# Side-chain swaps in a minibinder against a Myroides HPt domain

The target is an HPt domain-containing protein from Myroides.

Target sequence: MALHYDLGPILQTYNDDQALVNAGLIVFVEESKDLVKKIKIGINEKNYDDVAESMNILMPSLEFLGMEQAIEEASLIEEWAKEKGKTKAVKETFKIFKERVKRARKEIQKDFSL

Starting minibinder: MTEEEKKVRKKELIEMASEVVDQQEEALVITGTTKYKKQVRLARQIVNDHKAGKPLLDVEELERFLAILEDELEKIRAE

All structures and all shifts in binding described here are computed predictions, and none has been checked by experiment.

## The binder's loop and second helix

The first variant carries L57I, in the binder's loop, where leucine rests against target L20 and A23. It ranks far lower than the starting design, which remains the template, the best design so far and the basis for the next swap. No reliable bound structure emerges. Isoleucine is similarly hydrophobic, so the trouble may be shape, since it branches closer to the backbone.

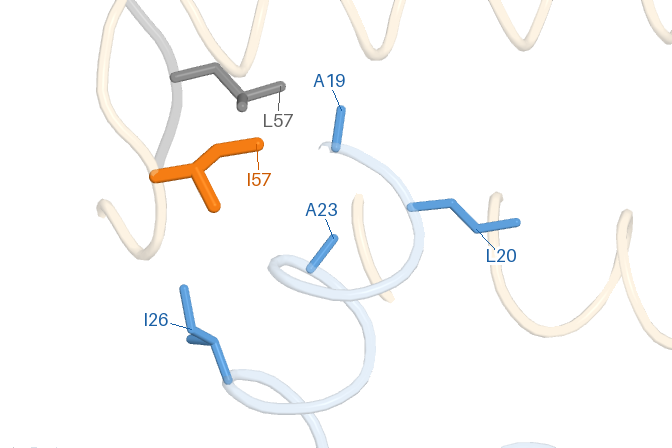
L57I, with the old side chain in gray, the new one in orange, and target A19, L20, A23 and I26 in blue. Throughout, dashed lines are the polar contacts of just the one model drawn; only those that persist from model to model count as bonds in the text.

Next door, L56E replaces a leucine that lies on target A23 and I26. Predicted binding is greatly reduced, and the binder cannot be placed with confidence. A likely reason is that these nonpolar partners offer a carboxylate nothing in exchange for the water it must shed.

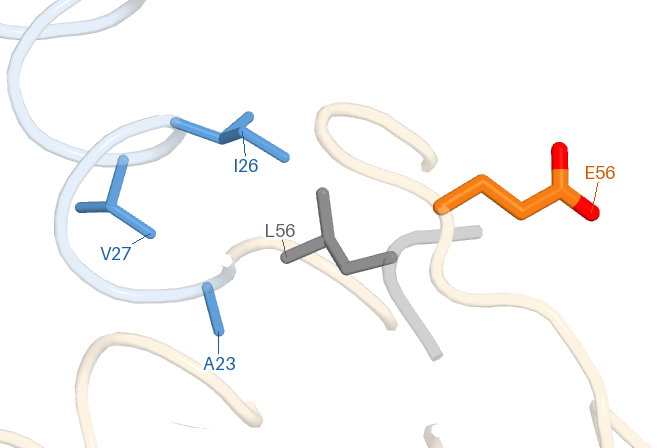
L56E beside target A23, I26 and V27.

In the second helix, R41L removes an arginine that touches target P60 and hydrogen-bonds to target N56, including its backbone. The result is a large predicted loss, with no dependable pose. Leucine cannot make those hydrogen bonds, although a poor fit against P60 could equally be responsible.

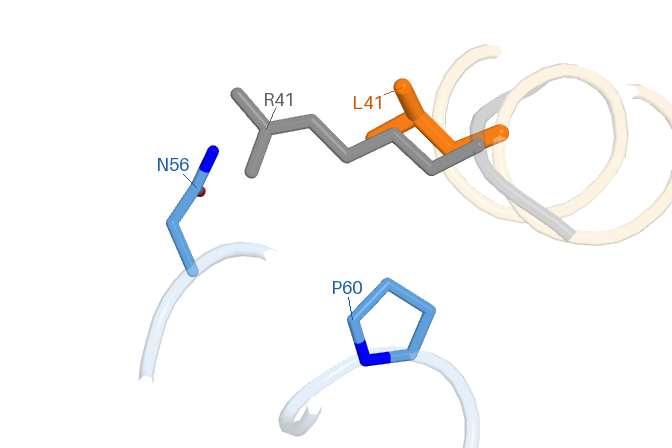
R41L near target N56 and P60.

Q39I and Q45Y come together. Binder Q39 contacts target F64, while Q45 lies against target V27 and hydrogen-bonds to the backbone of target I57. The pair is predicted to bind much worse, and its placement is uncertain. Tyrosine may be too bulky here, but the two effects cannot be separated.

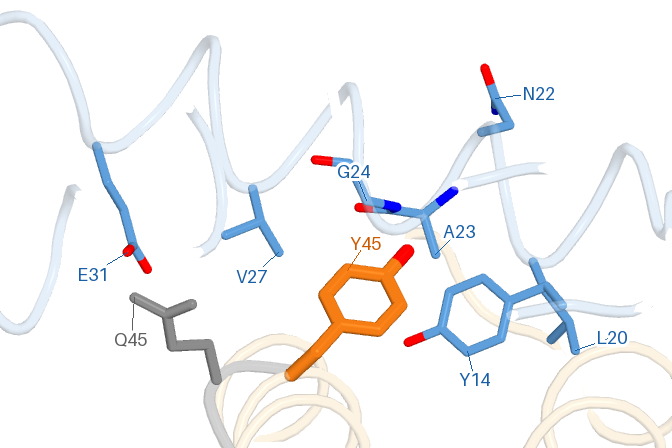
Q45Y laid onto the template's pose, with nearby target residues including Y14, A23, G24 and V27.

Another pair, R41Y and L56I, changes the arginine on target N56 and P60 and the leucine on target A23 and I26. Predicted binding is essentially unchanged, so the template stays. Y41 touches both of the arginine's partners and hydrogen-bonds to N56, I56 retains the leucine's contacts, and binder L57 picks up target A19. The tie plausibly reflects new side chains doing much the same jobs as the old.

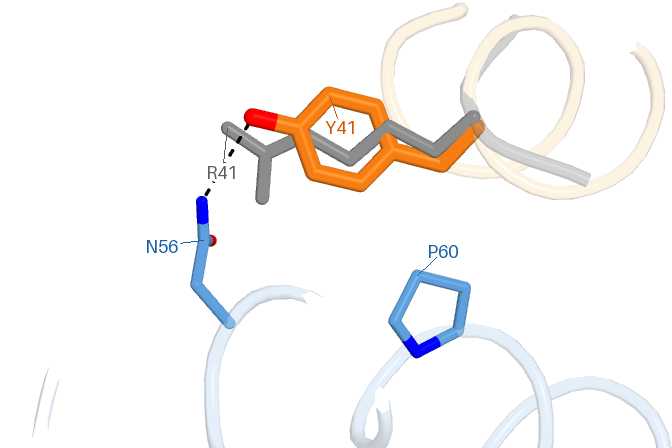
R41Y alongside target N56 and P60.

K37M alters a second-helix lysine that has no lasting contact with the target. This variant is far inferior by the score and yields no trustworthy complex. The contacts do not explain why.

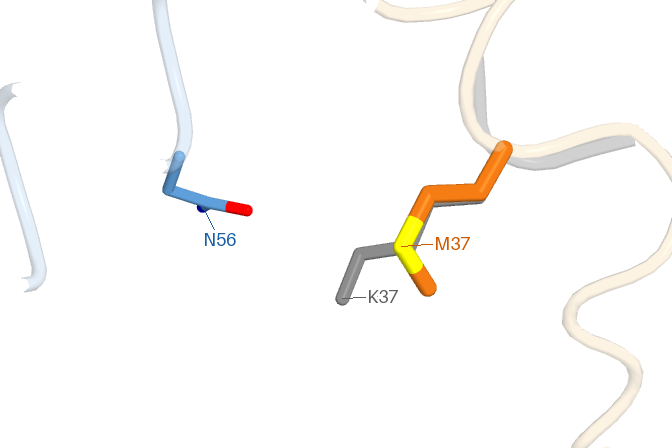
K37M laid onto the template's pose, near target N56.

R41Q puts a shorter, neutral side chain in place of the arginine that reaches target N56 and P60. It ranks much lower, without a well-defined binding mode. Glutamine can form hydrogen bonds, so that ability alone is apparently insufficient here.

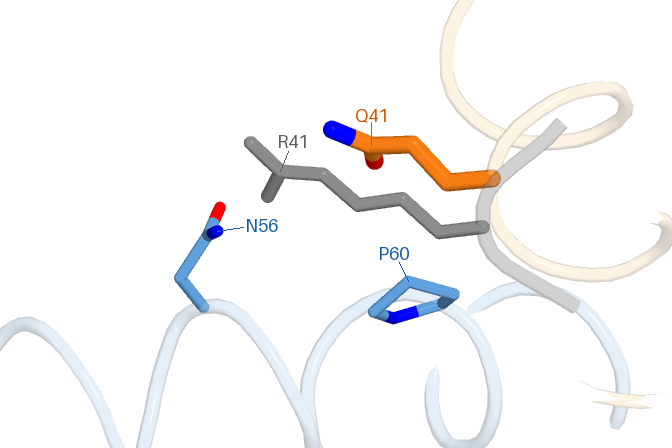
R41Q with target N56 and P60.

Back in the loop, L56F exchanges the leucine on target A23 and I26 for an aromatic residue. Predicted binding drops sharply, and the docking is uncertain. Taken with the glutamate and isoleucine variants, this suggests that the spot suits a medium-sized aliphatic group better than a charge or a broad ring.

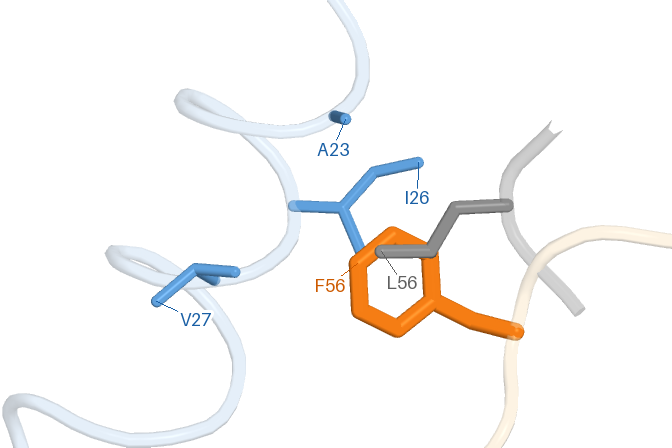
L56F next to target A23, I26 and V27.

## The third helix and the loop's surroundings

E61M and E72H each remove a negative charge from the binder's third helix. E61 sits against target A19, and E72 only grazes target T13. A large predicted loss follows, with no convincing bound arrangement. These modest contacts give no clear explanation, and either swap could be responsible.

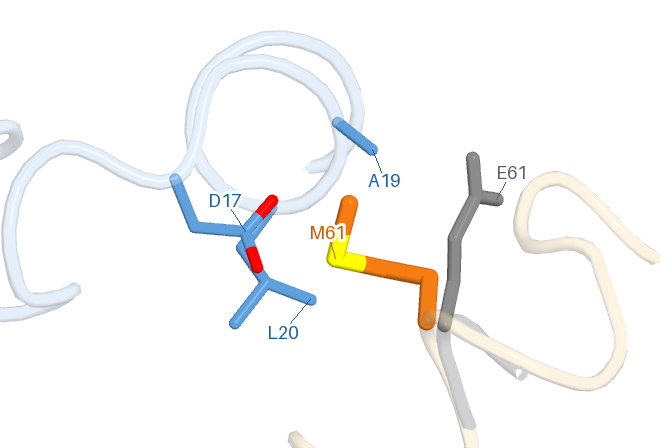
E61M laid onto the template's pose, near target D17, A19 and L20.

R41M with L57M introduces methionine for both the arginine on target N56 and P60 and the leucine on target L20 and A23. The variant is predicted to bind far worse, and its pose is unresolved. Flexible methionine may fit one or both sites less snugly.

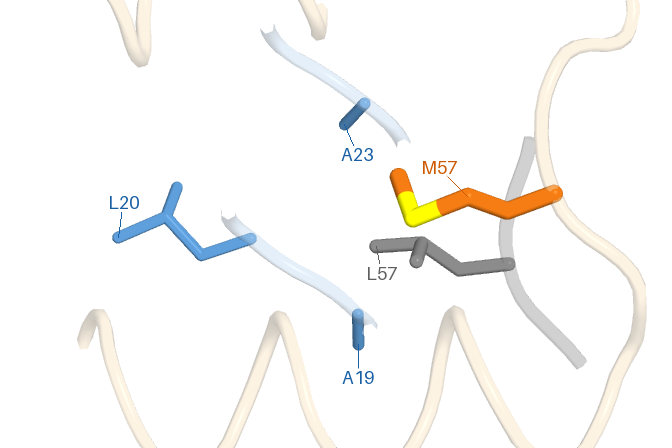
L57M beside target A19, L20 and A23.

I46K and K54Q change lightly engaged residues: binder I46 brushes target Y14, A23 and V27, and loop residue K54 just reaches target E30. Together they rank far lower and give no reliable complex. A charge pushed into a hydrophobic patch is a plausible cause, but so is the loss of a lysine near an acidic residue.

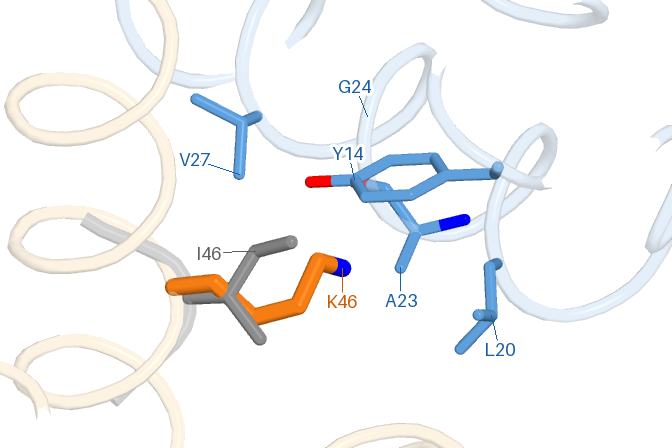
I46K laid onto the template's pose, among target Y14, L20, A23, G24 and V27.

## The surface around target P60

K38N shortens a second-helix residue that lies across target P60, E63 and F64. Predicted binding is improved, and this variant becomes the template. N38 still contacts P60 and F64 and now hydrogen-bonds to E63. The compact amide probably makes a better-defined polar contact than the long, mobile lysine, even though lysine's charge complements glutamate.

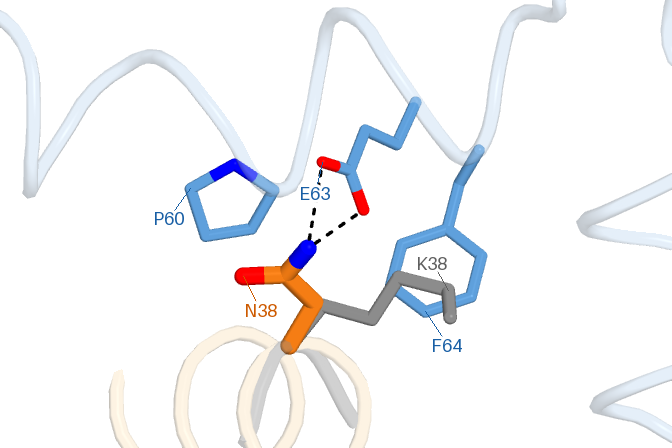
K38N against target P60, E63 and F64.

R41I and V47I are added to that background, in which binder R41 touches only target P60 and V47 has no persistent target contact. The pair ranks higher, and both swaps join N38 in the template. I41 stays on P60, while I47 still has no steady partner. Elsewhere, binder K37 gains a hydrogen bond to target N56, and L57 reaches target A19. Binder Q45 loses its hydrogen bond to the backbone of target I57, and I46 comes off target Y14.

With arginine no longer bonding to N56, a compact hydrophobe may serve P60 at least as well. However, neither swap is tested alone, and the changed background prevents a clean comparison with R41L.

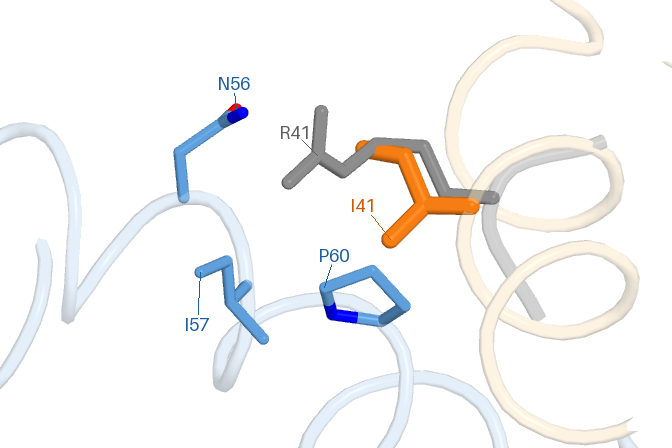
R41I near target N56, I57 and P60.

## The target's stretch from D17 to V27

L56F is now combined with R64F. Binder L56 rests on target A23 and I26, and R64, in the third helix, forms a salt bridge with target D17. Predicted binding is greatly reduced, and no pose is credible. Phenylalanine cannot replace the salt bridge, but L56F alone ranks far lower on the starting design, so it could account for the loss here too.

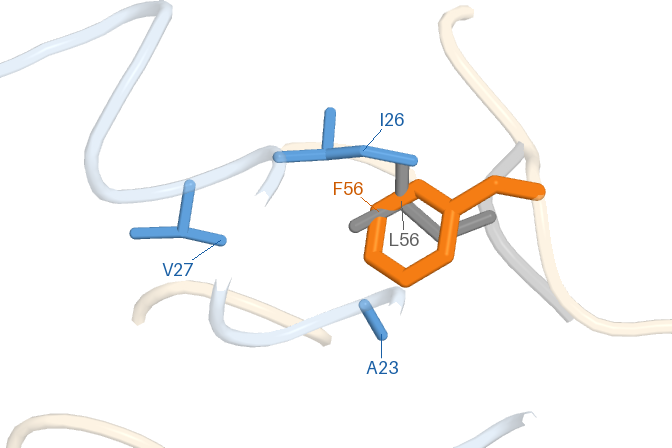
L56F laid onto the template's pose, by target A23, I26 and V27.

R64N changes only the arginine paired with target D17. It is far inferior to the template by the score. N64 hydrogen-bonds to D17, but binder L57 loses target A23 and binder I68 loses target Y14. Arginine's charge and reach seem to help seat the neighboring hydrophobic residues in a way that a short, neutral amide cannot.

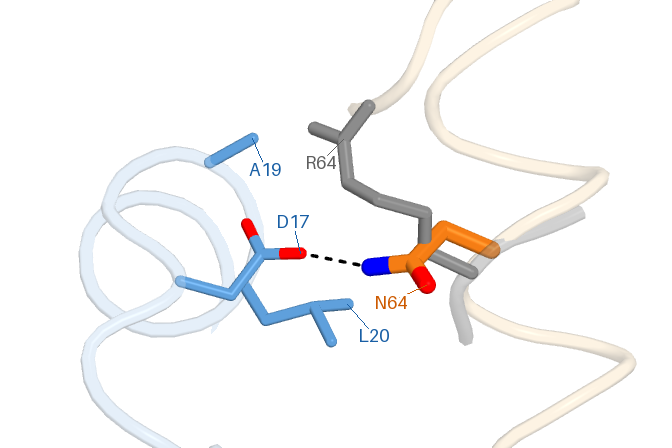
R64N with target D17, A19 and L20.

P55V replaces a loop proline that makes no consistent contact with the target. The outcome is a large predicted gain, and V55 enters the template. Valine takes over target A23 and I26 from binder L56. Along the second helix, Q45 now contacts target I57, I46 returns to target Y14, and D49 meets target V27 while no longer sitting near the like charge of target E30. Removing proline's backbone constraint may let the loop shift and the helix settle more closely.

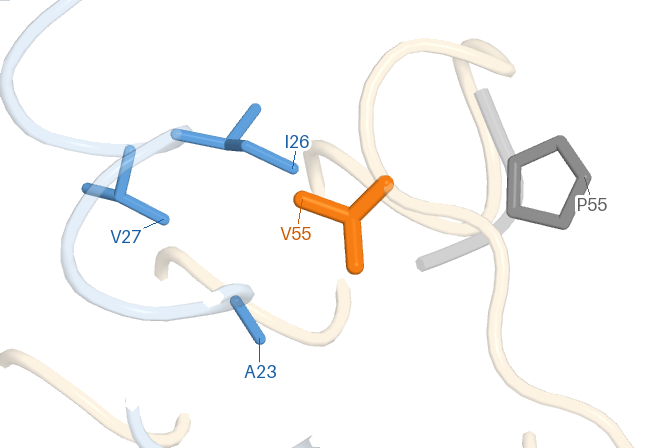
P55V near target A23, I26 and V27, with the old binder laid onto the new pose.

V55M lengthens the side chain now resting on target A23 and I26. This variant is predicted to bind much worse, so valine stays. M55 keeps both partners, binder I68 gains target D17 and L20, and E72 hydrogen-bonds to target Y14. However, binder K37 loses its hydrogen bond to target N56, and N38 and Q39 both leave target F64. The longer side chain may tilt the binder toward its third helix, at the expense of more valuable contacts on the second.

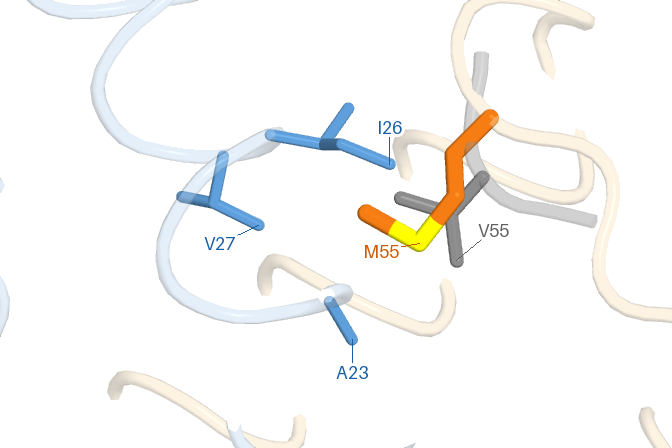
V55M beside target A23, I26 and V27.

## The interface as a whole

The best design overall carries K38N, R41I, V47I and P55V. It ranks far higher than the start, and its interface is predicted with confidence.

Final sequence: MTEEEKKVRKKELIEMASEVVDQQEEALVITGTTKYKNQVILARQIINDHKAGKVLLDVEELERFLAILEDELEKIRAE

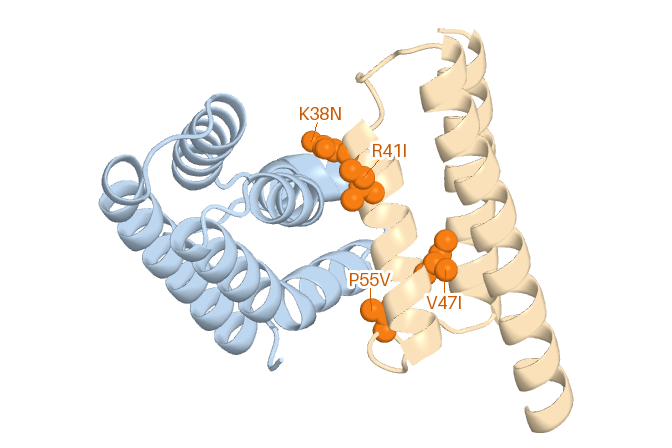
The final complex, with the target in pale blue, the binder in pale orange and the side chains that differ from the start as orange spheres.

The predictions favor a hydrophobic center built from closely fitting side chains. Binder L42 covers target Y14, V27 and F64, with I46 and I68 also on Y14. Binder L57 and F65 meet target L20, and a small branched residue, valine, at position 55 suits target A23 and I26.

Around that center, the favored contacts are largely polar: binder N38 with target E63, K37 with target N56, and salt bridges from R64 to target D17 and from K54 to target E31. Binder Q39 and Q45 add packing on target F64 and V27, respectively. At position 41, over target P60, isoleucine and tyrosine are both compatible with predicted binding, though each appears only alongside another swap.

The same predictions argue against glutamate or phenylalanine at binder position 56, isoleucine at 57, proline or methionine at 55, and methionine at 37. They also disfavor leucine or glutamine at 41, at least on the starting background, and trading the R64 salt bridge for a neutral hydrogen bond. Extra contacts on one side of this interface are not expected to help if the second helix comes away from target N56 and F64.